Student: How does a nanobody grip helices that mix greasy side chains with polar amides, and also hold the loop beyond them? The target is UPF0291 protein HMPREF9443_00084 from Negativicutes.

Target: MEINAMINRINALAKKKKTSGLTPEELAEQKELYKEYLANIRSQLKAQLDNIEVVDEQPDKKQLH

Starting nanobody: EVQLVESGGGLVQPGGSLRLSCAASGFTSKDHFMSWVRQAPGKGLEWVATITEYLGLTDYVDSVKGRFTISRDNAKKSLYLQMNSLRAEDTAVYYCARINLFPSGKNYRGQGTLVTVSS

Modelled complex:
């Protein structure tokens, strides 16, 4: 599932949970969506560990102390 | 302008606690998430914890679960890592990182703050 579509469905379920509650099927769906979302983030982070740039490594600011 | 400035590192005894802070400015995009990563002496980078920008969901590497807590204060534009029950193997330079959700995006970290856990 595409990450934006995943976020939209997660938000819809969270809103329904607050207002009318979730069916057992919808609760299971929510748990799986959270798991998939976090798995995507973990995978992206692990793949990108060697491609993280240092912020302001050559800055033009002169802030002492 | 994007700024990431870590602070709060220091020397602490095993079993002790420390709170790291990250001042993070220029971040208003839903395309990113924030993480703590660390680098022990002579080792590569290890992911430690993540908090999502949009939903506030948290995730941790197994070795720190139950001991570390990542949090965010959106009003102060700050990211925190509360570290409890510290162990010698937690000794590392800790970096606050902004990671793009999409592979084509850029990822950033600060200069780091050193945490030393020793007697």
């Amino acid at each position: 599932m595409e990450i934006n579509a995943m976020i939209n469905r997660i938000n819809a379920l969270a809103k329904k949970k607050k207002t009318s509650g979730l069916t057992p099927e919808e609760l299971a769906e929510q748990k799986e969506l959270y798991k998939e979302y976090l798995a995507n983030i973990r995978s992206q982070l692990k793949a990108q560990l060697d491609n993280i740039e240092v912020v302001d490594e050559q800055p033009d600011k002169k802030q002492l102390h | 302008e994007v700024q990431l400035v870590e602070s709060g590192g220091g020397l602490v005894q095993p079993g002790g606690s420390l709170r790291l802070s990250c001042a993070a400015s220029g971040f208003t995009s839903k395309d990113h998430f924030m993480s703590w990563v660390r680098q022990a002496p002579g080792k590569g980078l290890e992911w430690v914890a993540t908090i999502t920008e949009y939903l506030g969901l948290t995730d941790y590497v197994d070795s720190v679960k139950g001991r570390f807590t990542i949090s965010r204060d959106n009003a102060k534009k700050s990211l925190y890592l509360q570290m409890n029950s510290l162990r010698a193997e937690d000794t590392a330079v800790y970096y606050c990182a902004r990671i793009n959700l999409f592979p084509s995006g850029k990822n950033y970290r600060g200069q780091g703050t050193l945490v030393t856990v020793s007697s």

Tutor: It must cover hydrophobic surface without stranding polar groups. All structures and binding changes here are computed, not measured. Numbering runs sequentially along each chain, without an antibody scheme. Substitutions are always in the binder, and each design is compared with the baseline, the best so far.

Student: Does D31Y+F102L help or harm? Asp31 in CDR1 has no steady partner, and Phe102 in CDR3 touches target Ile3.

Tutor: Neither, by prediction, so the baseline stays. Tyr31 hydrogen-bonds to target Asn4 and meets Ile7, while Leu102 loses contact. A gain and a loss may cancel.

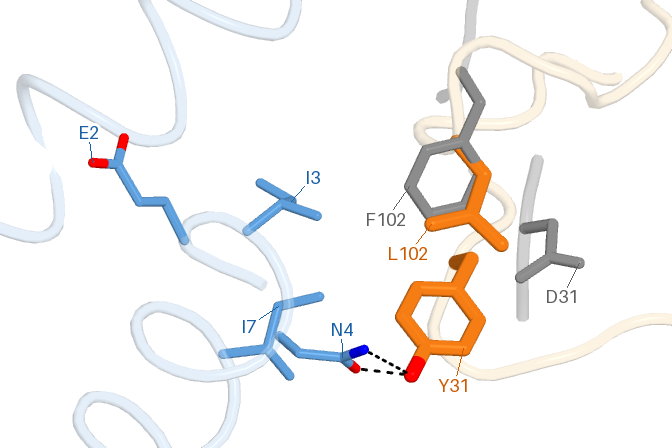
D31Y+F102L near target Ile3, Asn4 and Ile7, with old side chains gray, new ones orange and target residues blue. Only one of the repeated predictions is pictured each time, with dashes for its possible hydrogen bonds; the text counts only contacts that most of the models share.

Student: Is the F33Y+Y54L+L55A design predicted to bind more tightly or loosely? Phe33 touches target Ile41 and Leu45. In CDR2, Tyr54 meets target Ile7 and hydrogen-bonds to Asn11, while Leu55 covers target Ile10 and Tyr37.

Tutor: More tightly, as modelled, and it becomes the baseline. Tyr33 adds hydrogen bonds to target Gln44 and the Ile41 backbone. Leu54 gathers target Ile7, Ile10 and Tyr37, and Ala55 meets target Tyr34. Leucine plausibly suits that hydrophobic patch, though no substitution is isolated.

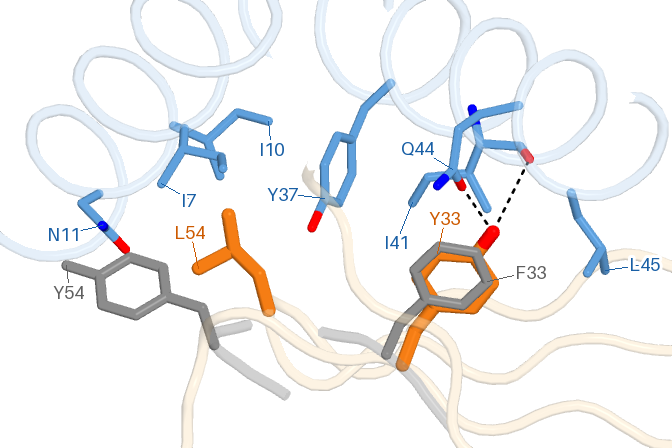
F33Y+Y54L beside target Ile7, Ile10, Tyr37, Ile41 and Gln44.

Student: Gain, loss or no change from L57S+D59Y? Leu57 lies against target Tyr34 and Leu38, and Asp59 forms a salt bridge with target Arg42.

Tutor: A large predicted loss. The pose is too uncertain to read, but removing both hydrophobic cover and a charge pair is probably costly.

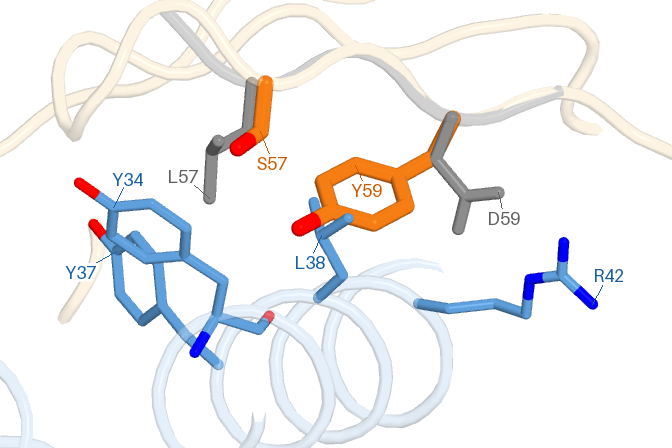
L57S+D59Y laid onto the baseline pose, near target Tyr34, Leu38 and Arg42.

Student: Which way does D31Y+I99L push modelled binding? Asp31 still lacks a partner, and Ile99 in CDR3 touches target Leu45 and Ile52.

Tutor: Upward in the predictions, and both carry forward. Tyr31 again engages target Asn4 and Ile7, while Leu99 reaches target Leu49. Better coverage of either patch could contribute.

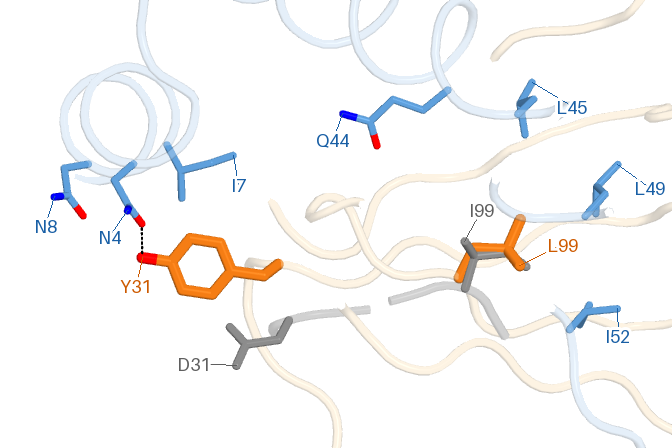
D31Y+I99L with target Asn4, Ile7, Leu45, Leu49 and Ile52.

Student: Does E53Q+Y108L help or harm? Binder Glu53 grazes target Tyr37, and Tyr108 in CDR3 rests on the target's own Glu53 and Val55.

Tutor: It is predicted to help and becomes the baseline. Gln53 still only grazes, and Leu108 keeps target Val55. Binder Thr50 now meets target Ile41, and the Leu54 backbone bonds to target Tyr37. Removing a charge may let CDR2 settle closer.

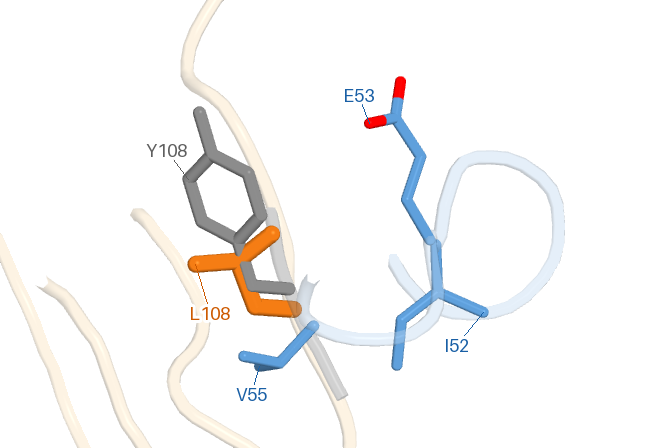
Y108L beside target Ile52, Glu53 and Val55.

Student: Is binding expected to be tighter or looser with K30R+H32D? In CDR1, Lys30 touches target Ile7 and hydrogen-bonds to Asn8, while His32 has no lasting contact.

Tutor: Looser, as computed. Arg30 keeps both contacts and Asp32 makes none. Binder Gln111 loses packing against target Glu57, but nothing local explains the result.

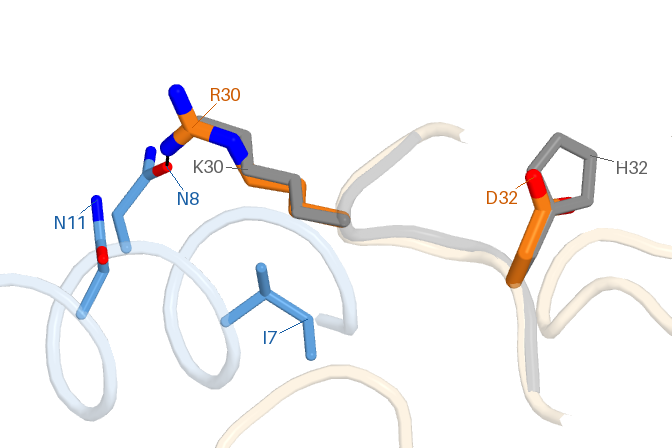
K30R+H32D near target Ile7, Asn8 and Asn11.

Student: Gain or loss from N100S+G105A? The Asn100 backbone bonds to target Gln48, and Gly105 has no steady partner.

Tutor: A predicted loss. Ser100 keeps that bond and Ala105 stays clear, but backbone bonds from Leu54 to target Tyr37 and Phe102 to target Gln48 disappear. CDR3 may prefer a different shape.

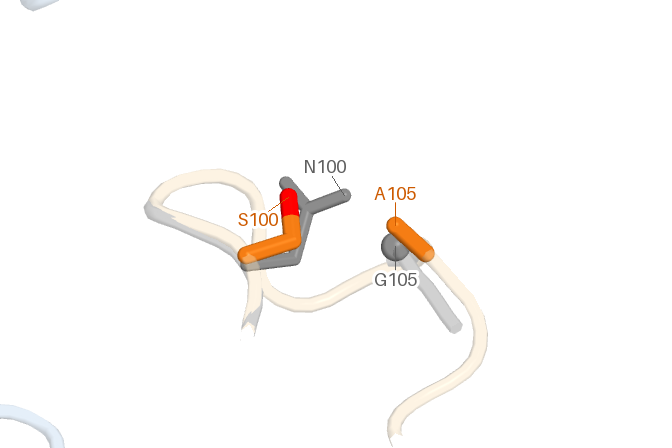
N100S+G105A, with no target residue close enough to draw.

Student: Where does L54V+F102L push computed binding? Leu54 covers target Ile7, Ile10 and Tyr37, and Phe102 lies against target Ile3 and Asn4.

Tutor: Downward, in the model. Val54 misses target Ile7, and Leu102 only brushes target Ile3 and loses its backbone bond. Both seem to lack reach.

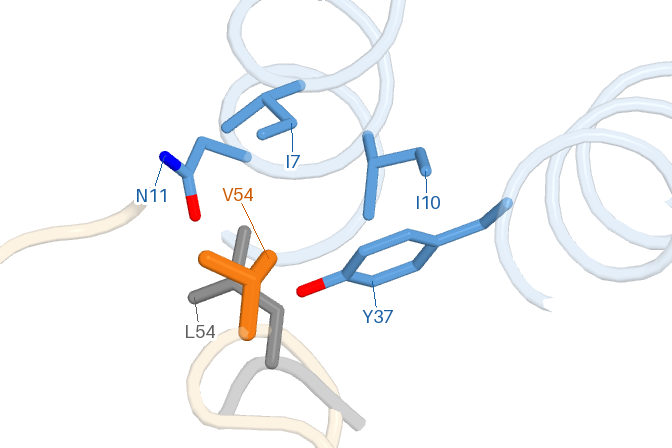
L54V beside target Ile7, Ile10 and Tyr37.

Student: Does K30R+N100S+G105A help or harm? Lys30 holds target Ile7 and Asn8, Asn100 bonds to target Gln48, and Gly105 sits free.

Tutor: It harms predicted binding. Arg30 drops the bond to target Asn8, and Ala105 skims target Asn51. The same two backbone bonds vanish as with N100S+G105A, again suggesting altered loop shape.

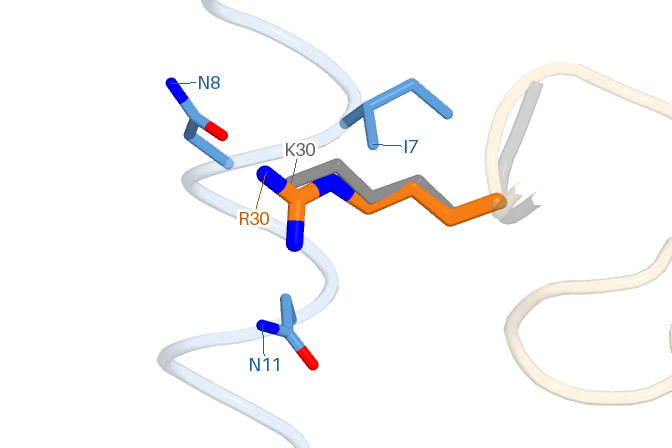
K30R near target Ile7, Asn8 and Asn11.

Student: Is K30D+Q53H+F102D modelled as tighter or looser? Lys30 and Phe102 touch the target's N-terminal helix, and Gln53 grazes target Tyr37.

Tutor: Far looser, by prediction. None of the new residues holds contact, and binder Tyr31 lets go too. Carboxylates probably make poor cover for target Ile3 and Ile7.

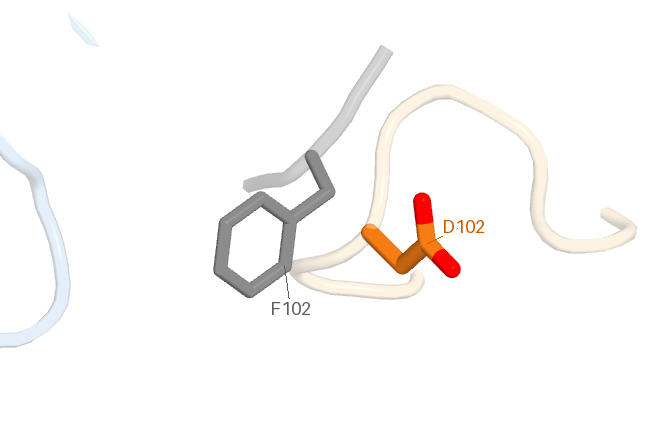
F102D with the old binder laid onto the new pose and no target residue within drawing range.

Student: Gain or loss from A55G+F102L? Ala55 touches target Tyr34, and Phe102 covers target Ile3 and Asn4.

Tutor: A computed loss. Gly55 scarcely reaches target Tyr34, and Leu102 merely skims target Ile3. Trimming both side chains likely thins the packing.

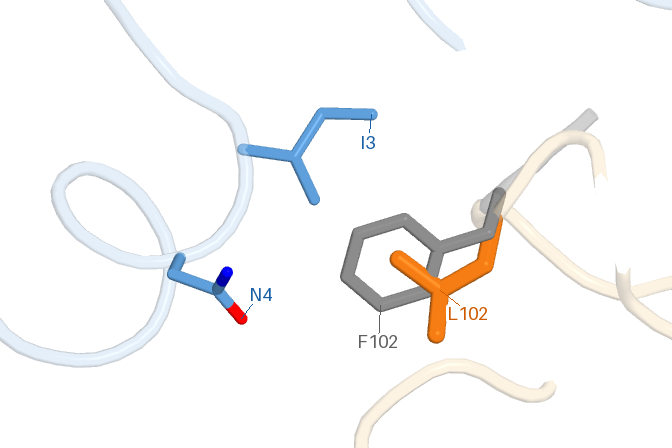
F102L beside target Ile3 and Asn4.

Student: Which direction for K30R+N100S+F102D? Lys30 meets target Ile7 and Asn8, Asn100 target Gln48, and Phe102 target Ile3, Asn4 and Gln48.

Tutor: Downward, as modelled. Ser100 keeps its bond, but Arg30 retains only target Ile7 and Asp102 disengages. Losing the aromatic ring may contribute.

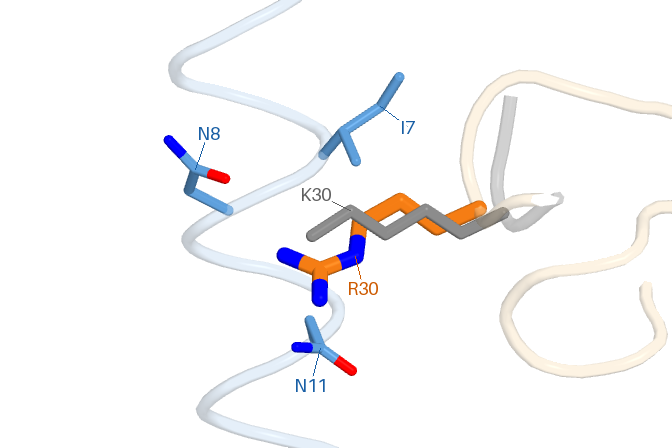
K30R with target Ile7, Asn8 and Asn11.

Student: Does Y33I+F102H help or harm? Tyr33 now rests on target Ile41, and Phe102 on target Ile3 and Asn4.

Tutor: It harms greatly, by prediction. Ile33 keeps its partner, but His102 only brushes target Gln44, and binder Lys30 and Tyr31 lose hydrogen bonds. A smaller, polar ring may anchor that end poorly, though Ile33 could share the blame.

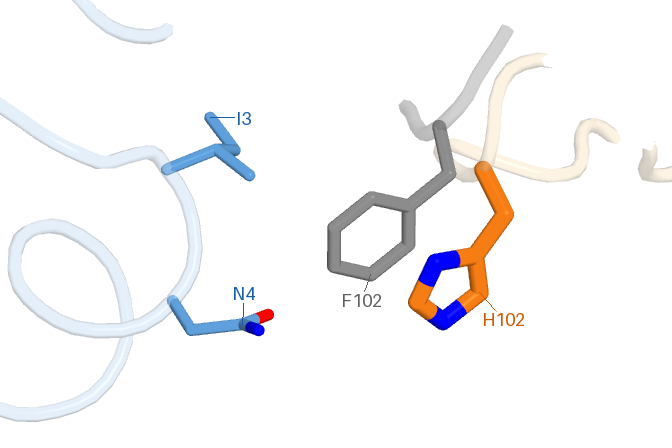
F102H near target Ile3 and Asn4.

Student: Is predicted binding tighter or looser with Y31H+A55E? Tyr31 engages target Asn4 and Ile7, and Ala55 touches target Tyr34.

Tutor: Looser, in the model. His31 still bonds to target Asn4 but loses its packing, while Glu55 adds a bond to target Tyr34. That bond apparently cannot repay the lost contacts.

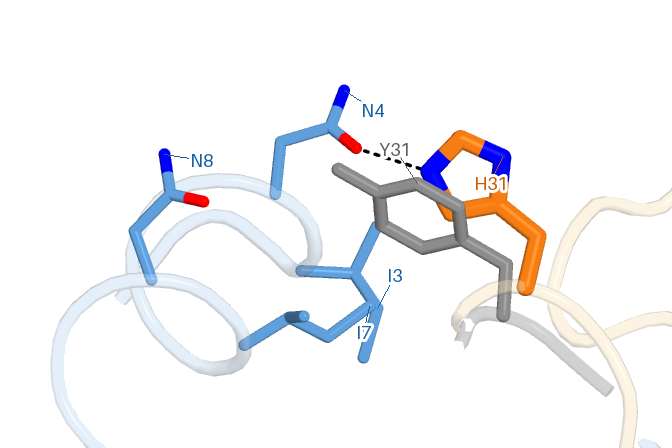
Y31H beside target Asn4 and Ile7.

Student: Gain or loss from Y31H+L54M+P103T? Tyr31 and Leu54 both cover target Ile7, and Pro103 skims target Gln44 and Gln48.

Tutor: A large predicted loss. His31 makes only glancing contact, Met54 leaves the hydrophobic patch for target Asn11, and Thr103 has no partner. Uncovering that patch is a likely cost.

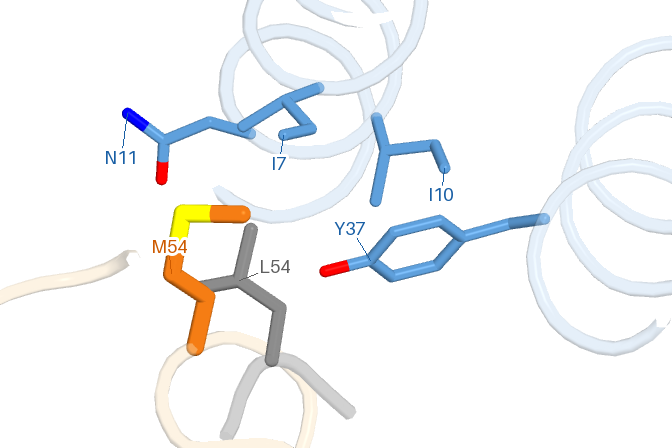
L54M among target Ile7, Ile10, Asn11 and Tyr37.

Student: Which way is K30A+N107Y expected to push binding? Lys30 holds target Ile7 and Asn8. Asn107 hydrogen-bonds to both side chain and backbone of target Gln48, touches Ile52 and pairs backbones with target Glu53.

Tutor: Steeply downward, as computed. The pose shifts, Ala30 loses contact, and Tyr107 keeps only target Ile52. A bulky ring probably cannot reproduce the amide's bonding.

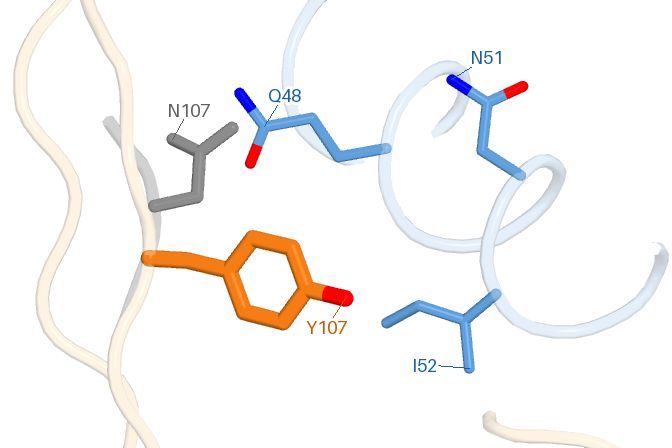
N107Y near target Gln48, Asn51 and Ile52.

Student: Does L99E+N107D help or harm? Leu99 lies against target Leu49 and Ile52, and Asn107 grips target Gln48.

Tutor: The predicted harm is large. In a shifted pose, Glu99 offers only a backbone bond to target Gln48, and Asp107 detaches. Burying charge is likely costly, and aspartate lacks asparagine's side-chain donor.

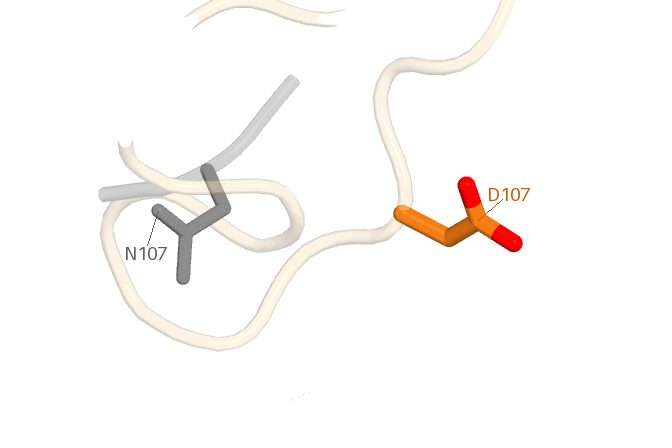
N107D with the old binder laid onto the new pose and no target residue near enough to show.

Student: Is modelled binding tighter or looser with T58M+N107M+L108E? Thr58 grazes target Leu38, Asn107 bonds to target Gln48 and Glu53, and Leu108 covers target Val55.

Tutor: Far looser by prediction, with the pose displaced. Met58 still grazes, Met107 touches target Gln48, Leu49 and Ile52 without hydrogen bonds, and Glu108 loses contact. Greasy contact seemingly cannot offset those losses.

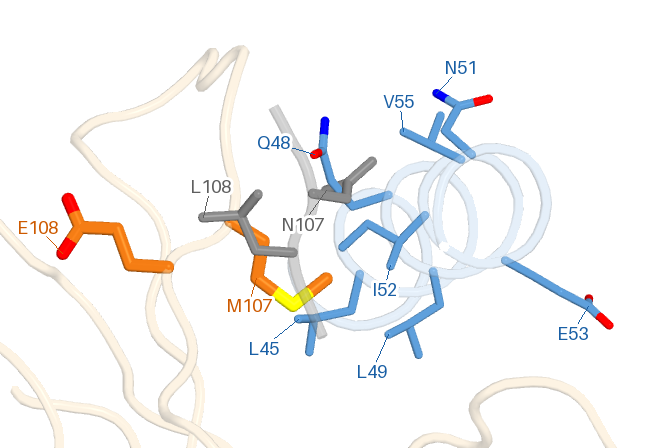
N107M+L108E beside target Gln48, Leu49, Ile52 and Val55.

Student: Which design is best overall?

Tutor: The one carrying D31Y+F33Y+E53Q+Y54L+L55A+I99L+Y108L. Its predicted binding is far better than the start's, with moderate confidence in the interface.

Final nanobody: EVQLVESGGGLVQPGGSLRLSCAASGFTSKYHYMSWVRQAPGKGLEWVATITQLAGLTDYVDSVKGRFTISRDNAKKSLYLQMNSLRAEDTAVYYCARLNLFPSGKNLRGQGTLVTVSS

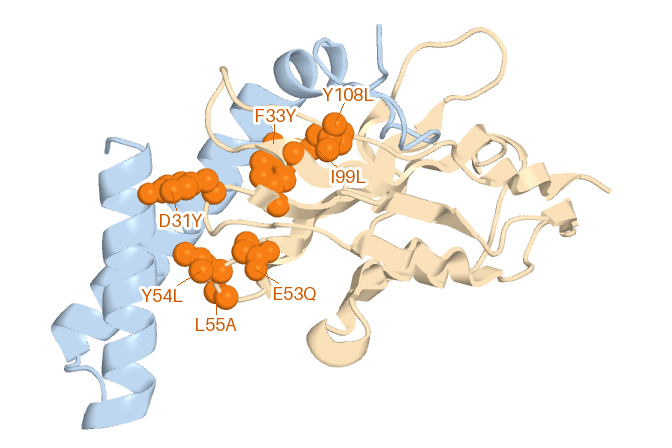
The final complex, with target pale blue, binder pale orange and substituted side chains as orange spheres.

Student: What does this target want from a binder?

Tutor: The predictions favor hydrophobic cover edged with well-placed polar groups. Around target Ile3, Asn4 and Ile7, that means aromatic Tyr31 and Phe102, alongside Lys30 and Leu101. Binder Leu54, small Ala55 and Leu57 cover the target's Ile10, Tyr34 and Tyr37, while Tyr33 meets target Ile41 and Asp59 pairs with target Arg42. Leucines at binder positions 99 and 108 suit target Leu49, Ile52 and Val55. Binder Asn107 offers an amide to target Gln48 and, with Arg109, pairs backbones with the target loop.

They disfavor acids facing hydrophobic patches, trimming Phe102, replacing Asn107, and changing Asn100 and Gly105 together. Because the substitutions come in groups, each single-position preference remains an inference.